The target is the flagellar protein FlhE from Azospirillum palustre.

Target sequence: MENIGMTFGIKKMAAVATAALTFAAVASAANAAAWSSQGYGTIMYQTNWVYWGTTIQPVGSIPATATISSLSWSISSSSSQPAYNAGKRYRLCHNTKSGTCVDTSSPSGSSSVFNGYAANKPFQIGTFVSYSSTVSMTPTINVGTEQVIVNYNY

Starting binder sequence: DKSVQLLFKITNKSKKKERLELEFYIRYDGKILRKNVQRFELSPGASVALHNRFPSKGSKKLNLDFKLYRYKGGKKTKVKEFYFPIDLD

Modelled complex:
């Protein structure tokens, strides 16, 4: 696999020293930033089974005090039979699959459910088809890109 | 097939908090291999760092087109466009 890394930034320079000791306690939303990254799903072979995608790591320099102000996601997957498509569910997890998770039926959207959570933690997405019984799916469902955008305050 | 990995950063160099939208296109021979739209908010001096990976689909040359927009009062105005031809050979 070939990897091409490219970095560019639009910068204008004024130099300054950093010194930030934070308390977010004052509810000042003075500083807003974001990171966006993606993971990849896998193939869903059967209903009622959670299939975990890769860990979605933060990118960039995210202050340790940064807290999430919104999460957006976009997940692509292939089609199967109508009953299985209707059962598609997405488990969005803060701090990987071991962390706090919420389920949605929307392959894309935004939510405040993780607001206040640490913004410098990875995400992970599980996918499953909710169905009346556990059965093999034909065709299987290929889950592709799992994109998140984390807006945060610091 | 091979994959291409992009890592890039956009910094708000203005003195105002900005609500931004990035339209990102990857083309081979005029065909769109990938289209992505992302929205985010940046305080002065803050950055968004973005990671994206996609299959190259046998391409030897790719064109990246980034269109950056700013929102003011619900109105979207193009701020900048970046164009990068990339040779994979």
């Amino acid at each position: 696999m070939e990897n091409i890394g490219m970095t560019f930034g639009i910068k204008k320079m004024a130099a300054v020293a950093t010194a930030a000791l934070t308390f977010a306690a004052v509810a000042s939303a003075a500083n807003a930033a974001a990171w966006s990254s993606q993971g990849y799903g896998t193939i869903m072979y059967q209903t009622n089974w959670v299939y975990w995608g890769t860990t979605i790591q933060p990118v960039g320099s995210i202050p340790a005090t940064a807290t999430i102000s919104s999460l957006s996601w976009s997940i692509s997957s292939s089609s199967s039979q109508p009953a299985y498509n209707a059962g598609k569910r997405y488990r969005l997890c803060h701090n990987t699959k071991s962390g706090t998770c919420v389920d949605t039926s929307s392959p894309s959207g935004s939510s405040s459910v993780f607001n206040g959570y640490a913004a410098n933690k990875p995400f992970q997405i599980g996918t499953f088809v909710s169905y009346s019984s556990t059965v093999s799916m034909t065709p299987t469902i290929n889950v592709g890109t799992e994109q998140v955008i984390v807006n945060y305050n610091y | 097939d091979k994959s291409v990995q992009l890592l890039f950063k956009i910094t708000n160099k203005s003195k105002k908090k900005e609500r931004l939208e990035l339209e990102f296109y990857i083309r081979y021979d005029g065909k769109i291999l990938r289209k992505n739209v992302q929205r985010f908010e940046l305080s002065p001096g803050a950055s968004v760092a973005l990671h994206n990976r996609f299959p190259s689909k046998g391409s030897k040359k790719l064109n990246l087109d980034f269109k950056l927009y700013r929102y003011k009062g619900g109105k979207k105005t193009k701020v900048k466009e970046f164009y990068f031809p990339i040779d994979l050979d």

Every structure and binding outcome described here is a computational prediction, not a measurement.

## Variant 1: positions 41 and 48

With p.Glu41Met and p.Val48Asp in the binder, predicted binding is reduced. Originally, Glu41 rests against target Ala32 and hydrogen-bonds through its backbone to target Asn151, while Val48 lies against target Ala34. The variant cannot be placed reliably. A carboxylate facing an alanine methyl is a plausible liability, though the edits are not tested separately. The starting design remains the current lead.

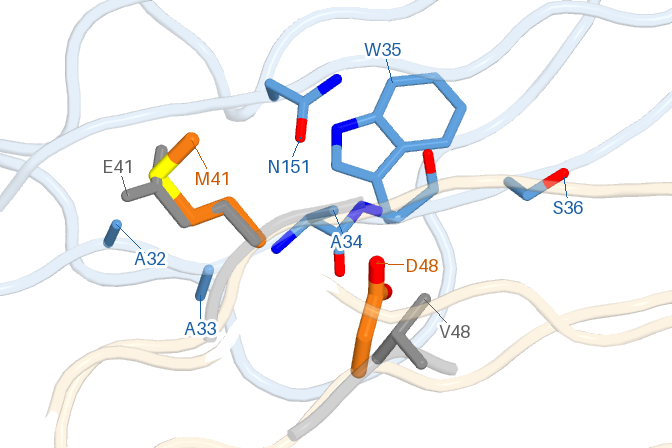
p.Glu41Met and p.Val48Asp overlaid on the earlier pose near target Ala32, Ala34 and Asn151, with old side chains gray, new ones orange and target residues blue. In every panel, a dashed line is a polar contact in that particular model; some don't hold up in repeat predictions, and the text doesn't count them.

## Variant 2: position 42

The edit p.Leu42Met is predicted to bind worse and is dropped. Binder Leu42, in the third strand, sits against target Ala33; with methionine, no dependable pose emerges. Both side chains are hydrophobic, so leucine's branched, less flexible shape may be what suits this spot.

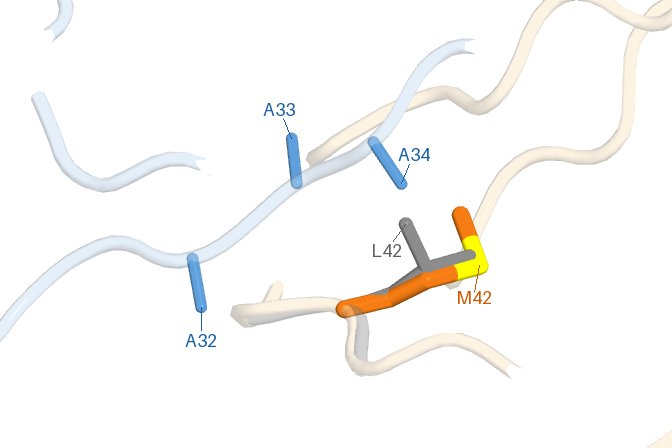
p.Leu42Met overlaid on the earlier pose beside target Ala32, Ala33 and Ala34.

## Variant 3: positions 51 and 55

Combining p.His51Arg with p.Pro55Arg improves predicted binding, and both enter the current lead. His51, in the binder's fourth strand, pairs its backbone with target Ser36 and touches target Val59. Arginine keeps these contacts, lies along target Ser37, and hydrogen-bonds to that serine and to the backbone of target Gln57. Nearby, binder Arg53 and Phe54 gain hydrogen bonds to target Gln38 and Tyr40, respectively.

Position 55 makes no lasting target contact with either residue. Arg51's reach and hydrogen-bond donors are the more visible explanation, but removing a proline could also help the strand settle.

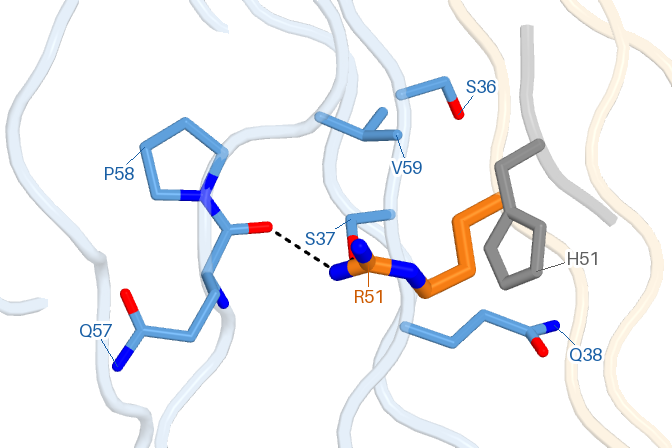
p.His51Arg with target Ser36, Ser37, Gln57 and Val59.

## Variant 4: position 9

For p.Lys9Glu, the predicted effect is strongly negative, so lysine stays. Lys9, in the binder's first strand, only grazes target Met6, Thr7 and Phe8, yet the glutamate variant has no trustworthy pose. The charge reversal may matter, but such faint contacts do not explain the size of the loss.

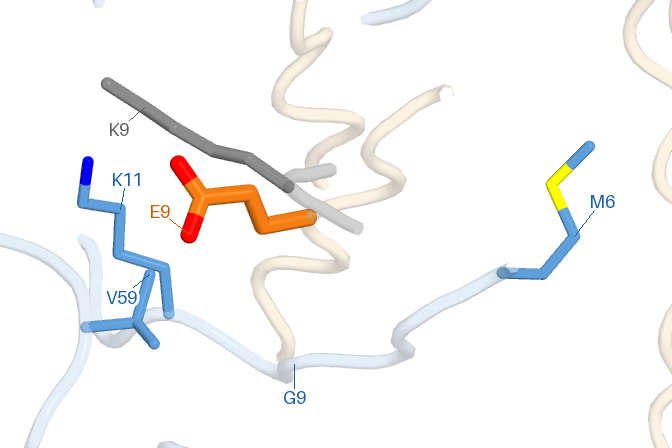
p.Lys9Glu with target Met6, Gly9, Lys11 and Val59.

## Variant 5: position 53

The p.Arg53Tyr variant ranks higher and becomes the current lead. Binder Arg53 hydrogen-bonds with target Gln38 and Tyr40 and leans on the Tyr40 side chain. Tyrosine retains its backbone bond to Gln38 and lies against both residues, suggesting that a broad ring suits this patch better than additional polar links.

The binder also shifts: its Phe54 loses the bond to target Tyr40, while its Lys13 and Val79 meet target Thr22 and Ile4, respectively. The gain may therefore extend beyond the edited site.

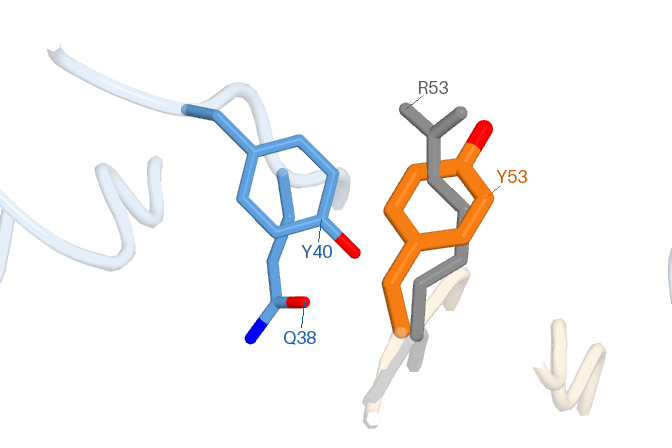
p.Arg53Tyr with target Gln38 and Tyr40, the old binder overlaid on the new pose.

## Variant 6: position 48

Predicted binding is improved by p.Val48Ala, which is carried forward. Binder Val48 touches target Ala34 and Trp35, whereas alanine touches only Ala34. In the adjusted pose, binder Ser47 pairs its backbone with Ala34 and binder Phe40 closes against the same residue. Binder Gln38 reaches target Gln147, though binder Val79 leaves target Ile4.

The smaller side chain probably lets the strands fit together more closely. A preference for something small and nonpolar would also fit the earlier loss with aspartate here.

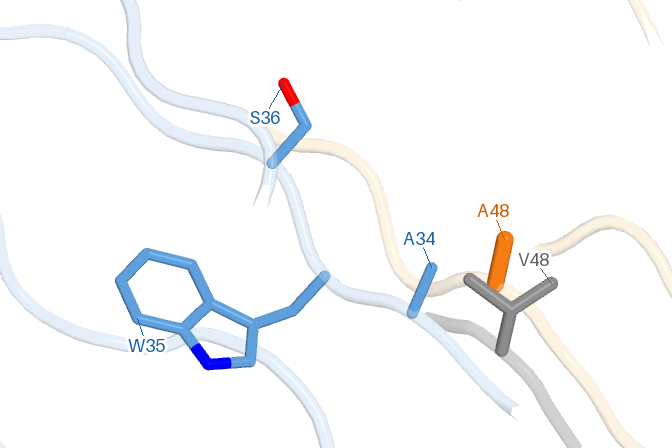
p.Val48Ala with target Ala34, Trp35 and Ser36.

## Variant 7: positions 13 and 42

Together, p.Lys13Tyr and p.Leu42Asp rank far lower, and neither is kept. Loop residue Lys13 has no persistent target contact in the current lead; tyrosine pairs its backbone with target Asn3 and touches Asn3 and Gly5. Asp42, however, scarcely reaches the target Ala33 that leucine covered. As the pose moves, binder Ser47 and Asn52 lose their hydrogen bonds to target Ala34 and Gln38, respectively.

Putting a charge on a nonpolar contact is the likelier cause, consistent with this position's sensitivity even to methionine, but Tyr13 may contribute.

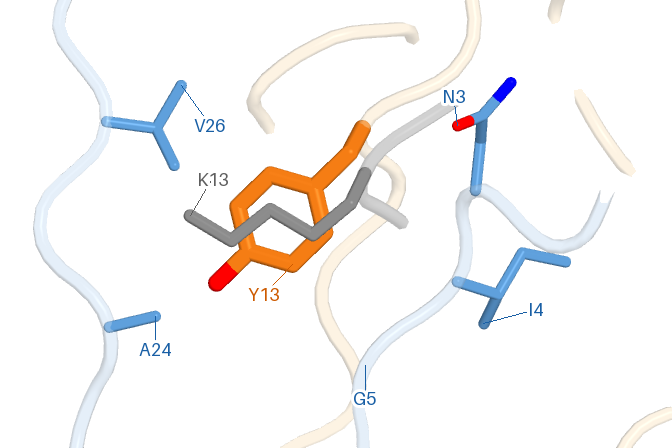
p.Lys13Tyr with target Asn3, Ile4 and Gly5, the old binder overlaid on the new pose.

## Variant 8: positions 40 and 46

The variant carrying p.Phe40Val and p.Ala46Ile is predicted to bind much worse and is set aside. Binder Phe40 covers target Ala34, and binder Ala46 sits against target Ala33. After the edits, the pose is too uncertain to interpret. Valine may leave a gap, isoleucine may crowd the strand, or both.

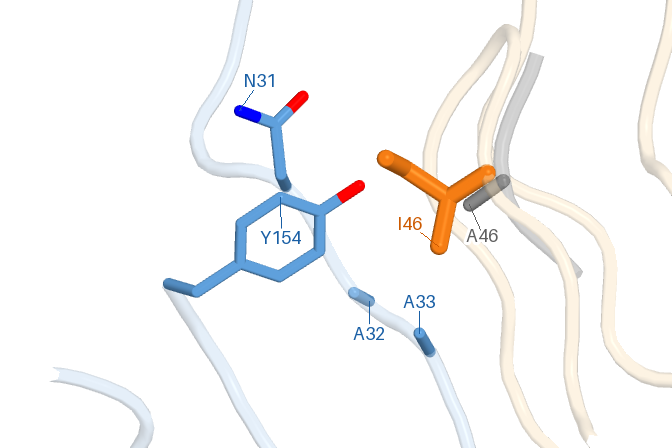
p.Ala46Ile overlaid on the earlier pose near target Asn31, Ala32, Ala33 and Tyr154.

## Variant 9: positions 3 and 5

With p.Ser3Gln and p.Gln5Met, predicted binding is essentially unchanged, so the current lead stands. Neither original residue, both in the binder's first strand, holds a consistent target contact. Met5 makes none either, but Gln3 touches and hydrogen-bonds to target Tyr40. The pose shifts and binder Tyr53 loses its packing against target Gln38, perhaps offsetting that gain.

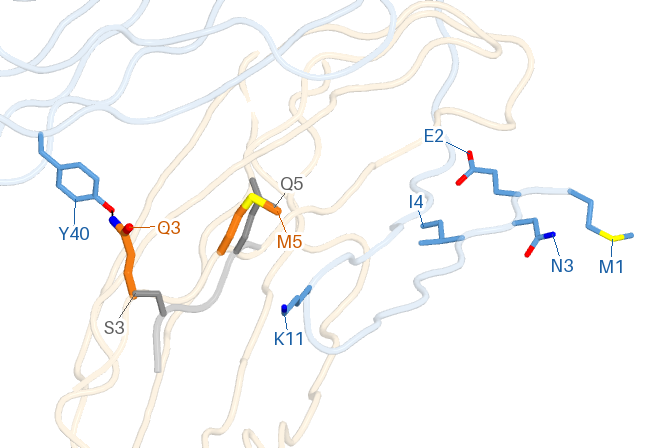
p.Gln5Met and p.Ser3Gln with target residues including Asn3, Lys11 and Tyr40.

## Variant 10: position 43

Introducing p.Ser43Asp sharply reduces predicted binding, and serine is retained. Ser43, in the loop between the binder's third and fourth strands, hydrogen-bonds to the backbone of target Ala30 and Ala32 and nestles against Asn31 and Ala32. Aspartate merely touches Ala32 in a displaced pose, with those hydrogen bonds gone. A serine hydroxyl can donate to backbone carbonyls, whereas a carboxylate cannot and may repel them, which probably unseats the loop.

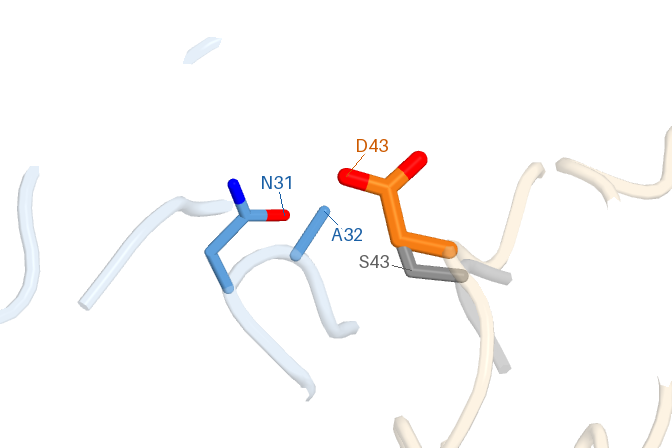
p.Ser43Asp with target Asn31 and Ala32, the old binder overlaid on the new pose.

## Variant 11: positions 3 and 11

The predicted effect of p.Ser3Lys with p.Thr11Tyr is negative, and both are discarded. Neither binder position engages the target steadily beforehand. Afterwards, Lys3 brushes target Lys11, Lys12 and Met13, and Tyr11 pairs its backbone with target Gly5.

The accompanying shift costs binder Ser47 its pairing with target Ala34, binder Tyr53 its packing against target Gln38, and binder Gln38 its contact with target Gln147. These losses may outweigh the new pairing, and bringing lysine near other lysines could add repulsion.

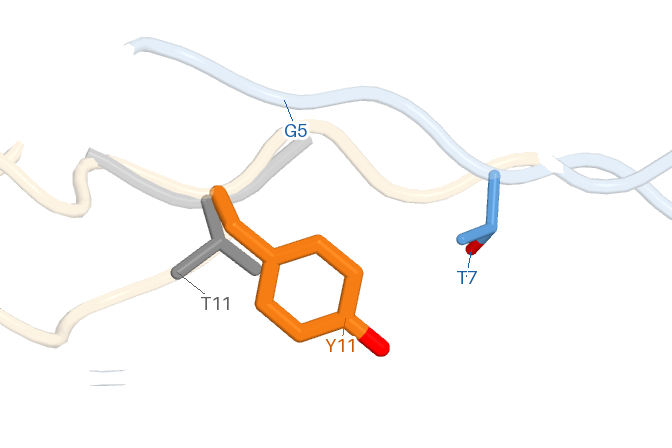
p.Thr11Tyr with target Gly5 and Thr7, the old binder overlaid on the new pose.

## Variant 12: positions 20 and 82

Pairing p.Leu20Ala with p.Phe82Tyr leaves predicted binding about the same, and neither is adopted. Binder position 20 has no regular target contact before or after. In the sixth strand, Tyr82 meets target Met6, which Phe82 does not reliably do in the current lead. Meanwhile the pose moves and binder Ser43 loses its packing against target Ala32, so the changes may cancel.

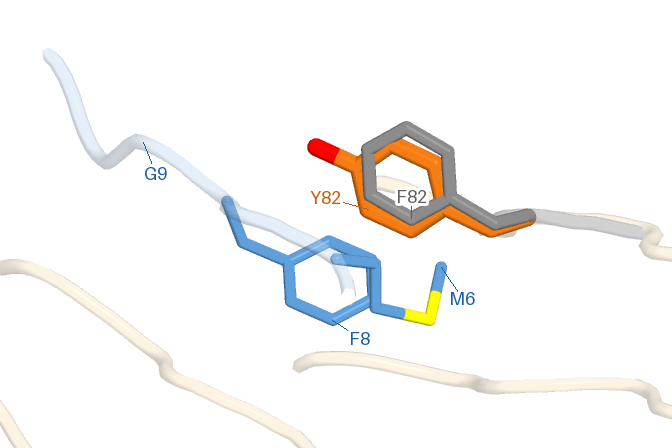
p.Phe82Tyr with target Met6, Phe8 and Gly9, the old binder overlaid on the new pose.

## Variant 13: position 50

The p.Leu50Tyr variant ranks lower, so leucine stays. Both residues lie against target Ser36, but with tyrosine the binder shifts. Its Asn36 and Gln38 lose contact with target Gln147, and its Asn52 loses the hydrogen bond to target Gln38. The larger ring seems to displace this polar network, and a new contact between binder Phe82 and target Leu21 does not make up for it.

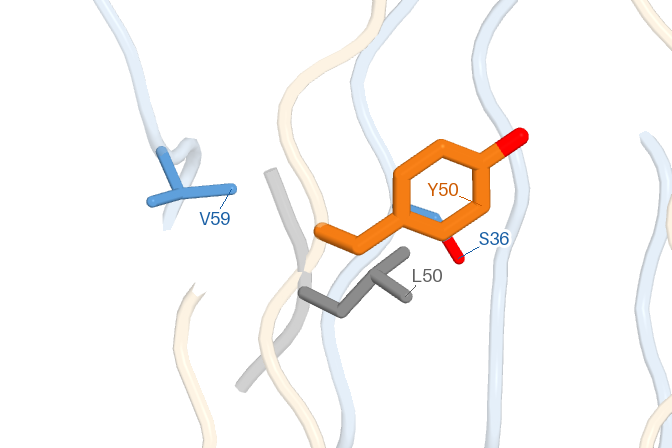
p.Leu50Tyr with target Ser36 and Val59.

## Variant 14: positions 5 and 8

With p.Gln5Glu and p.Phe8Arg, the design is predicted to bind better and becomes the current lead. Where binder Gln5 had no settled contact, Glu5 lies against target Lys11 and pairs with its backbone. Binder Arg8 still rests on target Phe8, as the phenylalanine did. In the shifted pose, binder Arg34 and Asn52 gain hydrogen bonds to target Gln38 and Gln147, respectively, while binder Gln38 comes away from Gln147.

Opposite charges may draw Glu5 toward Lys11, something methionine could not offer, and arginine is well suited to lying against an aromatic ring. The benefit cannot be assigned to either edit alone.

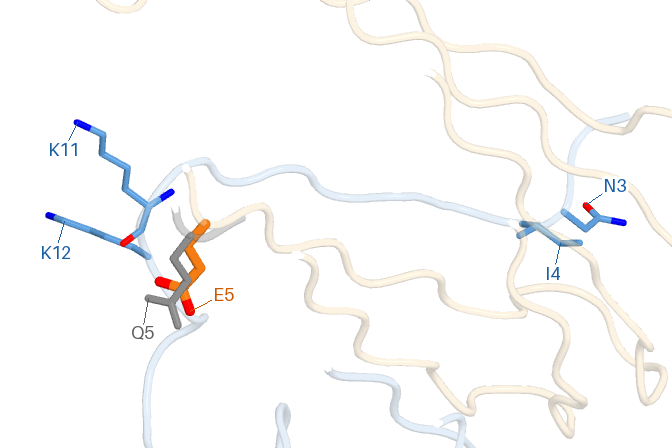
p.Gln5Glu with target Asn3, Ile4, Lys11 and Lys12.

## Variant 15: positions 41 and 49

The edits p.Glu41Thr and p.Ala49Tyr have a roughly neutral predicted effect and are not retained. Thr41 preserves glutamate's backbone hydrogen bond to target Asn151. Tyr49 keeps alanine's backbone pairing with target Ala34 and Ser36 and its contact with Val59, and also reaches Gly60. Both binder positions seem to work mainly through the backbone, leaving some freedom for the side chain.

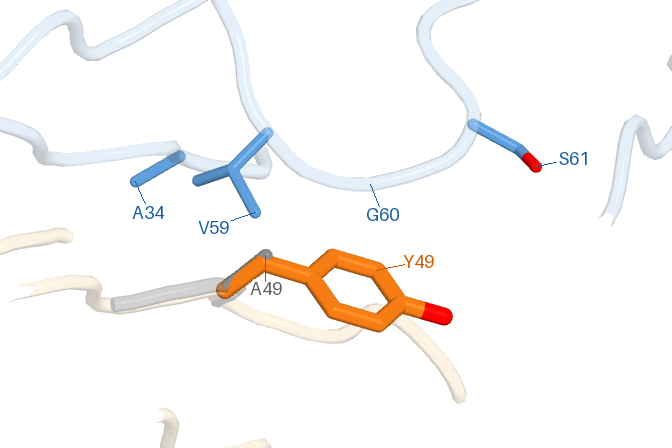
p.Ala49Tyr with target Ala34, Val59, Gly60 and Ser61.

## Variant 16: positions 49 and 79

Combining p.Ala49Tyr with p.Val79Ile gives about the same ranking, and the current lead stands. Binder Tyr49 again adds target Gly60 to alanine's contacts. In the binder's sixth strand, Val79 now touches target Ile4, and isoleucine does likewise. The extra bulk appears to be accommodated without adding much.

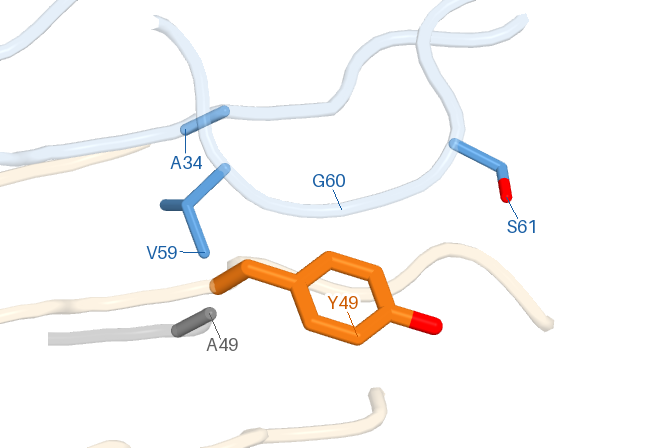
p.Ala49Tyr with target Val59, Gly60 and Ser61, alongside Ala34.

## Variant 17: positions 6 and 41

Predicted binding is practically unchanged with p.Leu6Phe and p.Glu41Thr, so neither is taken up. Binder Phe6 meets target Ile10 as leucine does, and Thr41 keeps the backbone bond to target Asn151. Binder Arg34 and Asn52 lose their hydrogen bonds to target Gln38, suggesting that these are dispensable here or that their loss is compensated.

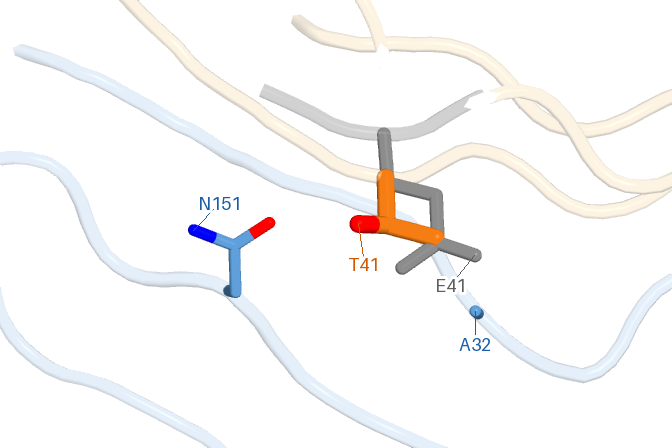
p.Glu41Thr with target Ala32 and Asn151.

## The resulting design

The best design overall is variant 14, carrying p.Gln5Glu, p.Phe8Arg, p.Val48Ala, p.His51Arg, p.Arg53Tyr and p.Pro55Arg. It is predicted to bind far better than the starting design, and its interface is modelled with confidence.

Final binder sequence: DKSVELLRKITNKSKKKERLELEFYIRYDGKILRKNVQRFELSPGASAALRNYFRSKGSKKLNLDFKLYRYKGGKKTKVKEFYFPIDLD

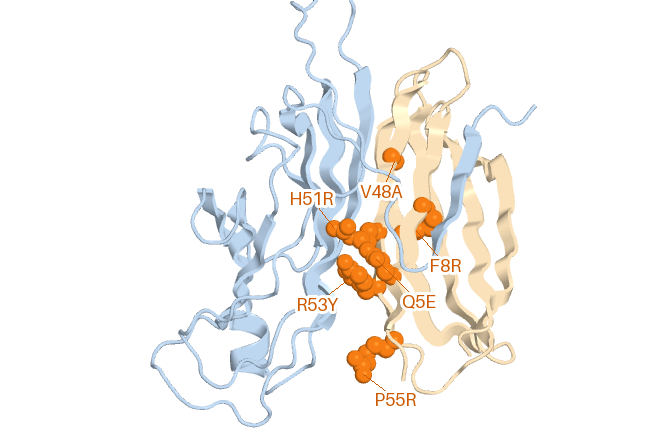
The whole final complex, with the target pale blue, the binder pale orange and side chains that differ from the start as orange spheres.

## What this target wants from a binder

The predictions favor backbone pairing along two stretches of FlhE. The binder's first strand and following loop run along target Asn3 to Lys11, while its fourth strand follows target Ala34 to Gln38. Around the first stretch, hydrophobic binder residues at 6, 10, 20, 66, 68, 79, 82, 84 and 86 cover target Ile4, Met6, Phe8 and Ile10. Glu5 and Arg8 are favored as a pair, facing target Lys11 and Phe8.

Around the second stretch, fit appears more exacting. The target's run of alanines is matched by binder Phe40, Leu42, and small residues at 46 and 48, with the Ser43 hydroxyl bonding to the target backbone. Further along, the models favor leucine at 50, a long hydrogen-bond donor at 51 (tested only together with Arg55), and an aromatic ring at 53 against target Gln38 and Tyr40. Binder positions 6, 41, 49 and 79 tolerate the alternatives tried in the later pairs, with no evident gain.

The predictions argue against acidic residues at binder positions 9 and 43 and, less certainly because other edits came with them, at 42 and 48. They also disfavor methionine at 42, tyrosine at 50, and shrinking 40 while enlarging 46. New contacts elsewhere bring little predicted benefit when they come at the expense of the fit along target Ala32 to Gln38.